# Fitting a helical minibinder to the sulfur carrier ThiS

An exposed tyrosine, a methionine and a few small hydrophobic residues lie among arginines, a lysine and open stretches of backbone. A binder for this site has to cover the greasy parts while accommodating the charges and polar groups around them.

The site belongs to the sulfur carrier protein ThiS from Natrialbaceae, and the binder is a 77-residue minibinder. Every structure and binding outcome here comes from prediction rather than measurement.

Target sequence: MEITVYGPLRAATGSKTVGLEFAGDTVADAIDAFADAYPRAEQYLYDDRGAIRASVRVTVDGERAELEAPISDDASLALMPAVQGGSREGERTGERACERSARSRV

Starting design: NNEKEKLEKLKEYVIKIFVRIMQLLFELGEEKGDMKYYMKLIDLMDEEYDKVDKSEDFEEAMKIKKFAEKVLKKLQQ

In silico complex, binder last:
Amino acid sequence: MEITVYGPLRAATGSKTVGLEFAGDTVADAIDAFADAYPRAEQYLYDDRGAIRASVRVTVDGERAELEAPISDDASLALMPAVQGGSREGERTGERACERSARSRV
Amino acid sequence: NNEKEKLEKLKEYVIKIFVRIMQLLFELGEEKGDMKYYMKLIDLMDEEYDKVDKSEDFEEAMKIKKFAEKVLKKLQQ
Repeated sequence: MEITVYGPLRAATGSKTVGLEFAGDTVADAIDAFADAYPRAEQYLYDDRGAIRASVRVTVDGERAELEAPISDDASLALMPAVQGGSREGERTGERACERSARSRV
Repeated sequence: NNEKEKLEKLKEYVIKIFVRIMQLLFELGEEKGDMKYYMKLIDLMDEEYDKVDKSEDFEEAMKIKKFAEKVLKKLQQ
């Protein structure tokens, strides 16, 4: 599969397009495999909880696609980085922050 | 030293503007039902992003900044 990247994702890959092999079936699976291959991209793709950021945008063969959309092995994926301020949905994060502060400075 | 620091701060600012531009263009592609056209515009903006990302010339980065700010203002209206 071919993946085209934009903005700071290009610094993570070192090129505008990359080839990737993965064993999944969905756009989300392809993103996860991409992030495994290029760990520096994770900050632009995942929130603090490890979920794909809501502001990440993708196309499959030039058309907007959902993360749950099926993707074929011969598709062309375009992957846009998240912008700041896209995390309005749904997660309660305060509970876990308290637990982690007890371990502090290391 | 001071000049290199000013260039890097300028580039960080301009890069953030280009990411915002590309996001807004994507949203327009969704709203207008013409993602292929707007993805071509996004590709053009990504070329300008790459120029500023690779630049070692403060004047070049400033020219690209002015371009990016004009495009962003038009998209926000």

Two binder helices make the contacts. Helix 1 lies against target residues including R57, R64, M80 and V83, while helix 2 runs past the target's T59, Y6 and R10. Each candidate makes one change to the best design so far and is compared with it. Only improvements are carried forward.

## 1. E30W

Problem: Does E30W, in helix 1, compromise binding?

Solution: Yes, predicted binding is compromised. Tryptophan still rests against target R64 but cannot replace glutamate's salt bridge to it. Binder K36 also loses a hydrogen bond to the backbone of target D61. A new salt bridge from binder E27 to target R57 apparently fails to compensate.

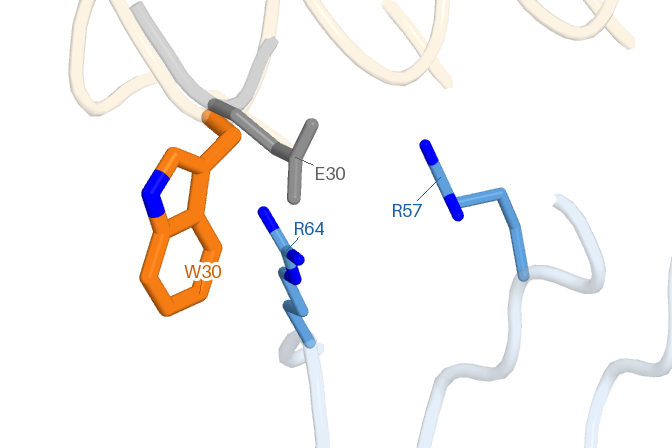
E30W beside target R57 and R64, with the old side chain gray, the new one orange and target residues blue. These views use one predicted model apiece and draw its polar contacts as dashes; the discussion ignores those that don't recur across predictions.

## 2. Q23P

Problem: Is the interaction likely to be reinforced by Q23P, in helix 1?

Solution: No, it is likely left as is. Both residues touch target V83. Proline usually strains a helix, but no net cost shows here.

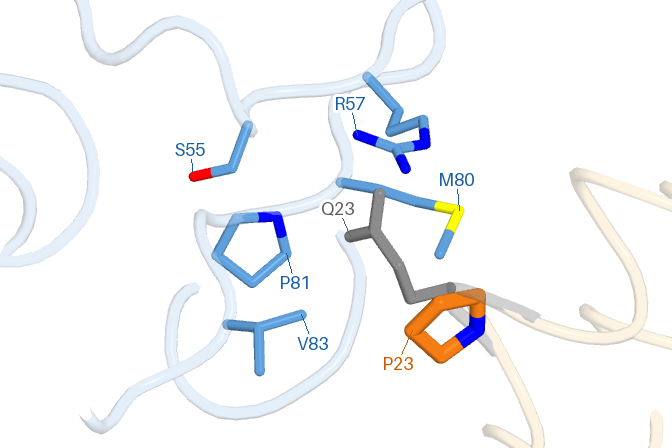
Q23P with target S55, R57, M80, P81 and V83.

## 3. D50Y

Problem: Is binding lost with D50Y, in helix 2?

Solution: No, it's predicted to be preserved. Aspartate's salt bridge to target R10 goes, as do a few hydrogen bonds elsewhere. Tyrosine still lies against that arginine, which may offset the losses.

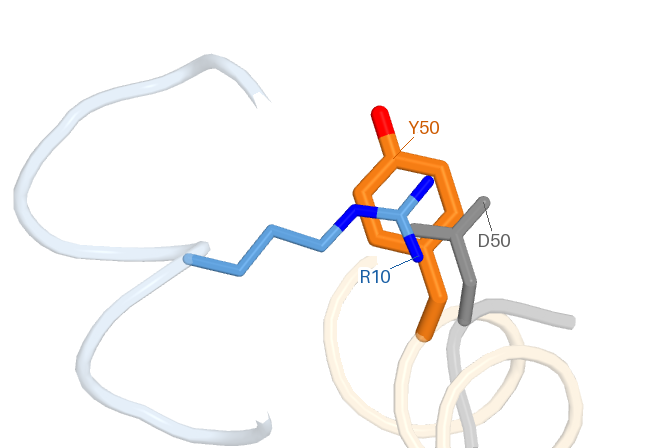
D50Y beside target R10.

## 4. Y49D

Problem: Does Y49D, in helix 2, raise, lower or preserve binding?

Solution: It sharply lowers predicted binding. Tyrosine covers target G7 and P8 and hydrogen-bonds to the G7 backbone. The aspartate candidate cannot be placed reliably, perhaps because a short, charged side chain makes a poor cover for this patch.

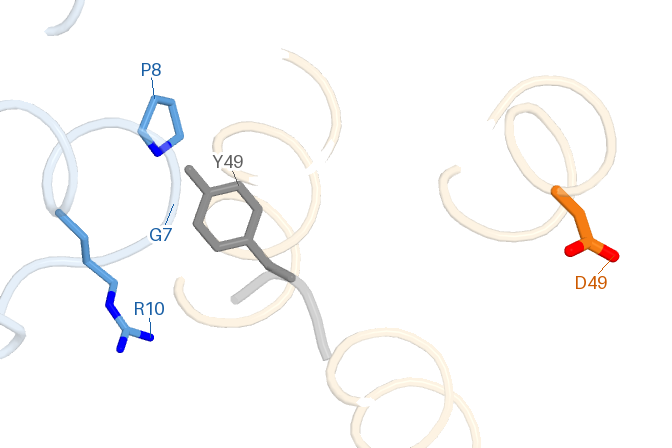
Y49D overlaid on the earlier design's pose, with target G7, P8 and R10.

## 5. M39Y

Problem: Does M39Y, in helix 2, compromise binding?

Solution: Yes, predicted binding is badly compromised. Methionine fits against target Y6 and T59, whereas tyrosine yields no dependable complex. A rigid ring may be too bulky for a space that suits a flexible chain.

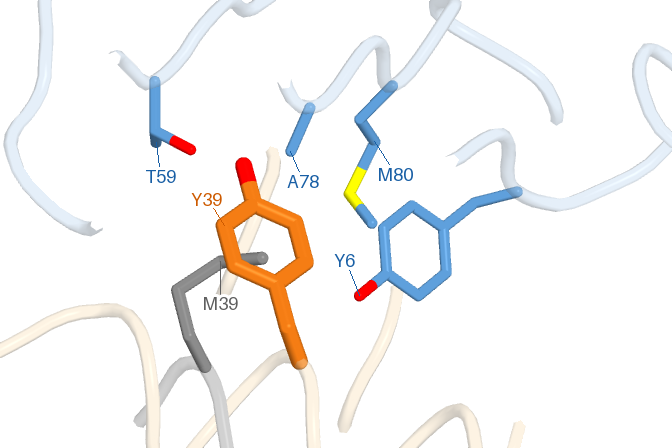
M39Y with target Y6, T59, A78 and M80.

## 6. M35L

Problem: Is M35L, in helix 2, likely to reinforce the interaction?

Solution: No, it likely stays about the same. Leucine trades methionine's contact with target T59 for one with R64. Binder V19 reaches target P81 and A82 while a few other contacts slip away, so gains and losses seem to cancel.

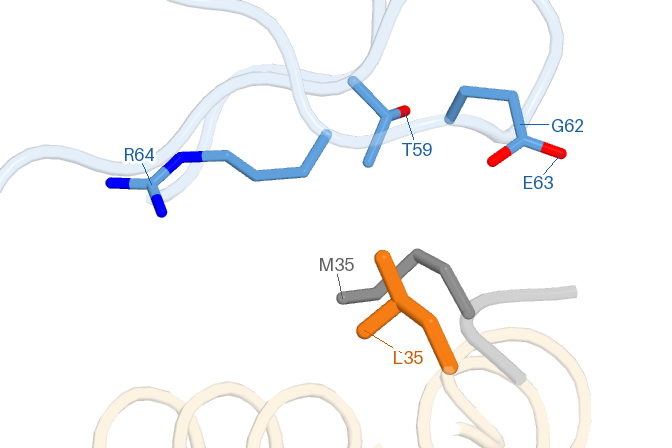
M35L with target T59, G62, E63 and R64.

## 7. Q23H

Problem: Is binding lost with Q23H, in helix 1?

Solution: No, predicted binding improves. Glutamine touches only target V83. Histidine also meets S55, R57 and M80, and hydrogen-bonds to the backbone of target P81. Its flat, polar ring probably suits a spot that offers both side chains to lean on and exposed backbone. Q23H joins the best design so far.

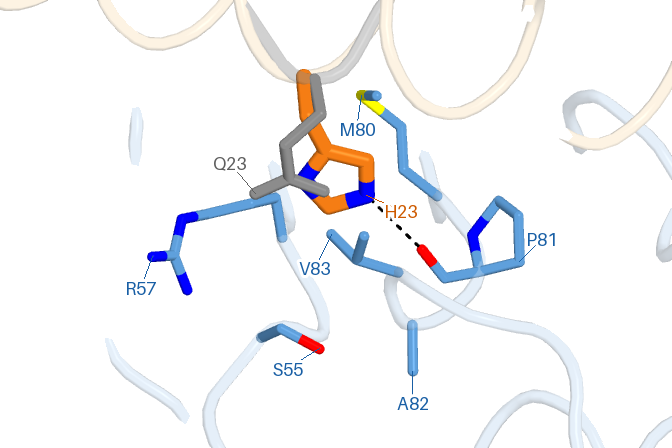
Q23H with target S55, R57, M80, P81, A82 and V83.

## 8. M39Y

Problem: With binder H23 in place, does M39Y raise, lower or preserve binding?

Solution: It again lowers predicted binding steeply. No reliable arrangement replaces methionine's fit against target Y6 and T59, suggesting that the gain on helix 1 cannot make up for a ring here.

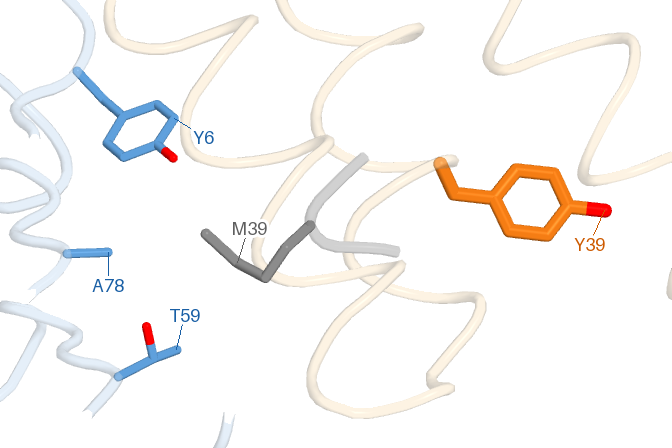
M39Y overlaid on the earlier design's pose, with target Y6, T59 and A78.

## 9. M35F

Problem: Does M35F compromise binding?

Solution: Yes, binding is expected to weaken. Phenylalanine keeps methionine's contact with target T59, but the neighbouring binder K36 loses its salt bridge to target E63. Since leucine is tolerated in the starting design, the trouble may be the ring's bulk.

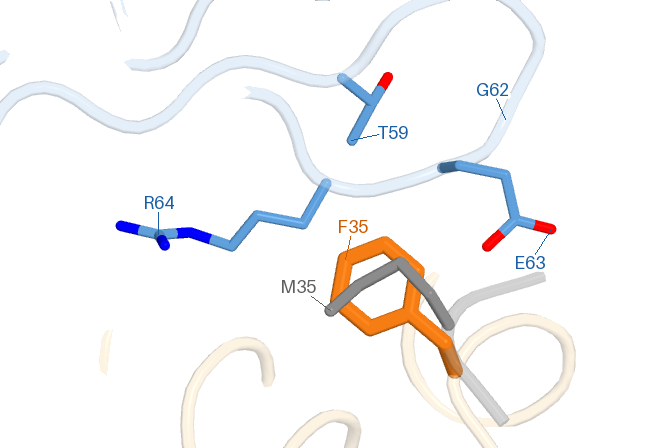
M35F with target T59, G62, E63 and R64.

## 10. D43P

Problem: Is the interaction likely to be reinforced by D43P, in helix 2?

Solution: No, it is likely to be severely undermined. Aspartate hydrogen-bonds to target Y6 and pairs with target K16, while proline only grazes Y6. Binder M39 also loses hold of Y6, and binder K36 and D46 each lose a salt bridge, so proline may be distorting the helix too.

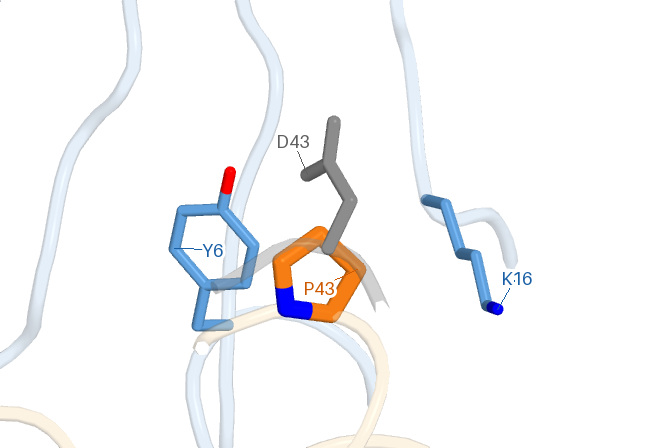
D43P with target Y6 and K16.

## 11. D46S

Problem: Is binding lost with D46S, in helix 2?

Solution: Yes, predicted binding declines. Serine stays against target Y6 but gives up aspartate's hydrogen bond to the G7 backbone and its salt bridges to target R10 and K16. Binder D43 and E47 lose their salt bridges as well, suggesting that D46 steadies a network of charges.

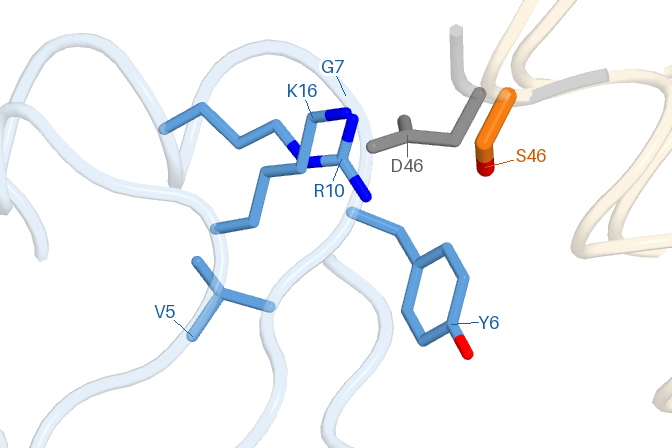
D46S with target V5, Y6, G7, R10 and K16.

## 12. L28K

Problem: Does L28K, in helix 1, raise, lower or preserve binding?

Solution: It preserves predicted binding. Neither side chain makes lasting contact with the target, which probably explains the indifference.

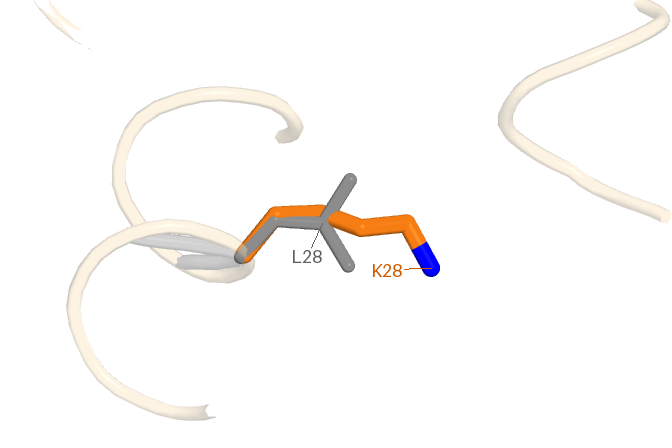
L28K with the old binder overlaid on the new pose and no target residue near enough to draw.

## 13. E47H

Problem: Does E47H, in helix 2, compromise binding?

Solution: Yes, computed binding falls a long way. In the best design so far, glutamate forms a salt bridge with target R10. With histidine, no trustworthy complex emerges, plausibly because this basic patch needs the negative charge.

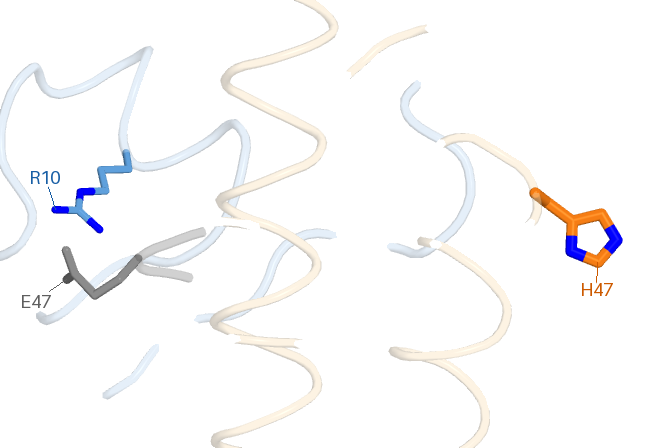
E47H overlaid on the earlier design's pose, with target R10.

## 14. D50Y

Problem: With binder H23 in place, is D50Y likely to reinforce the interaction?

Solution: No, it is likely left as is. Tyrosine again keeps contact with target R10 without the salt bridge. Binder D46 and E47 may supply enough charge for that arginine.

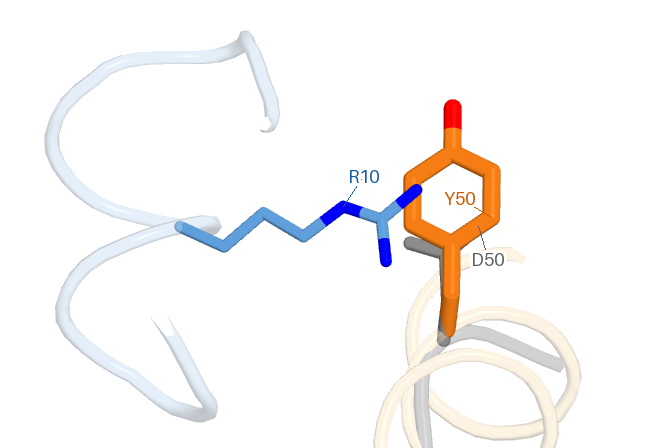
D50Y next to target R10.

## 15. Y49H

Problem: Is binding lost with Y49H?

Solution: No, modelled binding strengthens. Histidine stays against target G7 but drops tyrosine's hydrogen bond to its backbone, so the contacts don't explain the gain. Taken with Y49D, this suggests that a ring matters more here than that bond. Y49H joins Q23H in the best design so far.

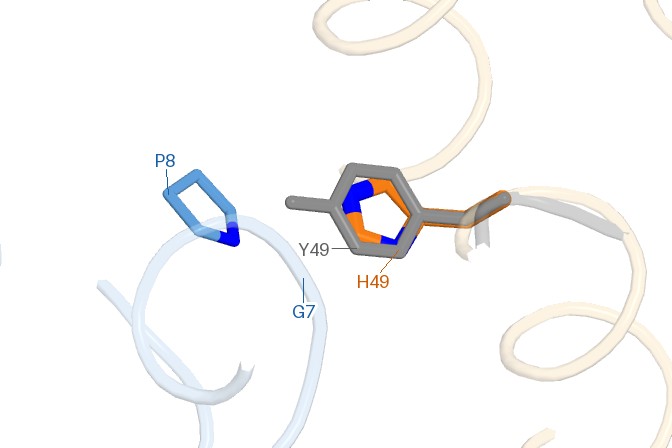
Y49H with target G7 and P8, the old binder overlaid on the new pose.

## 16. D50Y

Problem: With binder H23 and H49 in place, does D50Y raise, lower or preserve binding?

Solution: It lowers predicted binding drastically. The change removes aspartate's salt bridge to target R10 as before, but now the binder cannot be placed with confidence. Only position 49 differs from candidate 14, so histidine there may make the design more dependent on its acidic neighbour.

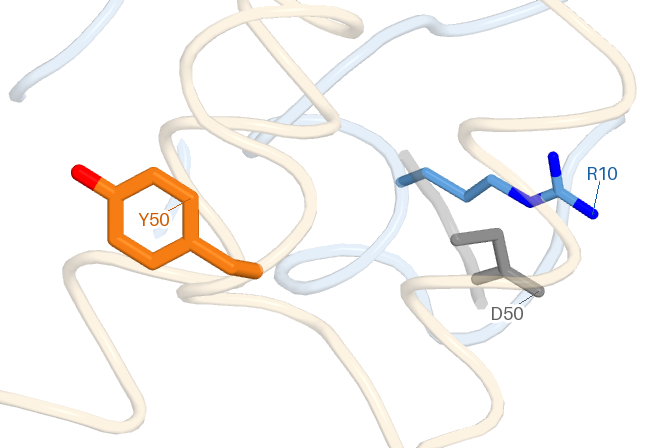
D50Y overlaid on the earlier design's pose, with target R10.

## 17. K16S

Problem: Does K16S, in the binder's helix 1, compromise binding?

Solution: No, predicted binding is intact. Neither lysine nor serine engages the target consistently from this position, so there seems little to gain or lose.

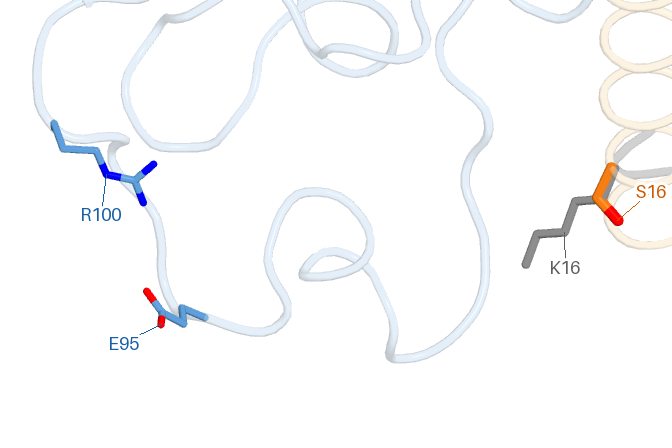
The binder's K16S with target E95 and R100.

## What this target wants from a binder

The best design overall carries Q23H and Y49H. Its interface is modelled with confidence, and it is predicted to bind far better than the starting design.

Final design: NNEKEKLEKLKEYVIKIFVRIMHLLFELGEEKGDMKYYMKLIDLMDEEHDKVDKSEDFEEAMKIKKFAEKVLKKLQQ

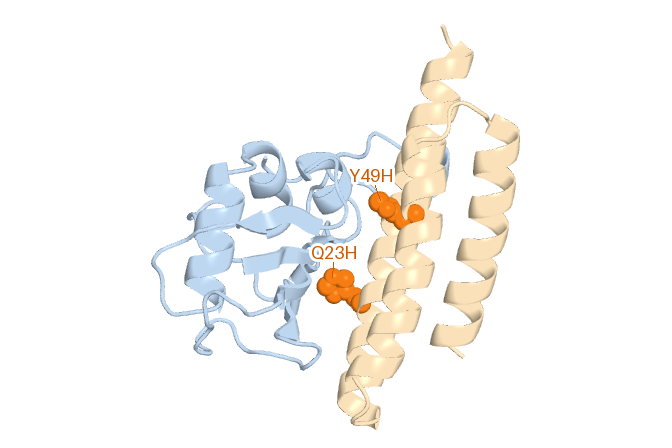
The final complex, with the target pale blue, the binder pale orange and the Q23H and Y49H side chains as orange spheres.

The predictions favor a hydrophobic centre. Binder M22, M39 and I42 gather around target Y6, while binder F26 spans target R57 through T59, R64 and M80. Of these binder positions only 39 is tested, and it prefers flexible methionine to tyrosine. Nearby position 35 accepts methionine or leucine.

On either side, they favor histidine: at binder position 23 to reach target M80, V83 and the P81 backbone, and at 49 to cover target G7.

They also favor acids facing the target's basic residues. Binder E30 pairs with target R64, and binder D43, D46, E47 and D50 line the patch formed by target R10 and K16.

The changes to avoid, by these predictions, are large aromatic rings at binder positions 30, 35 and 39, proline at 43, aspartate at 49, and loss of the acid at 46 or 47. Tyrosine at 50 is tolerated beside Y49 but very costly beside H49, so even a neutral change needs checking again once its neighbour changes.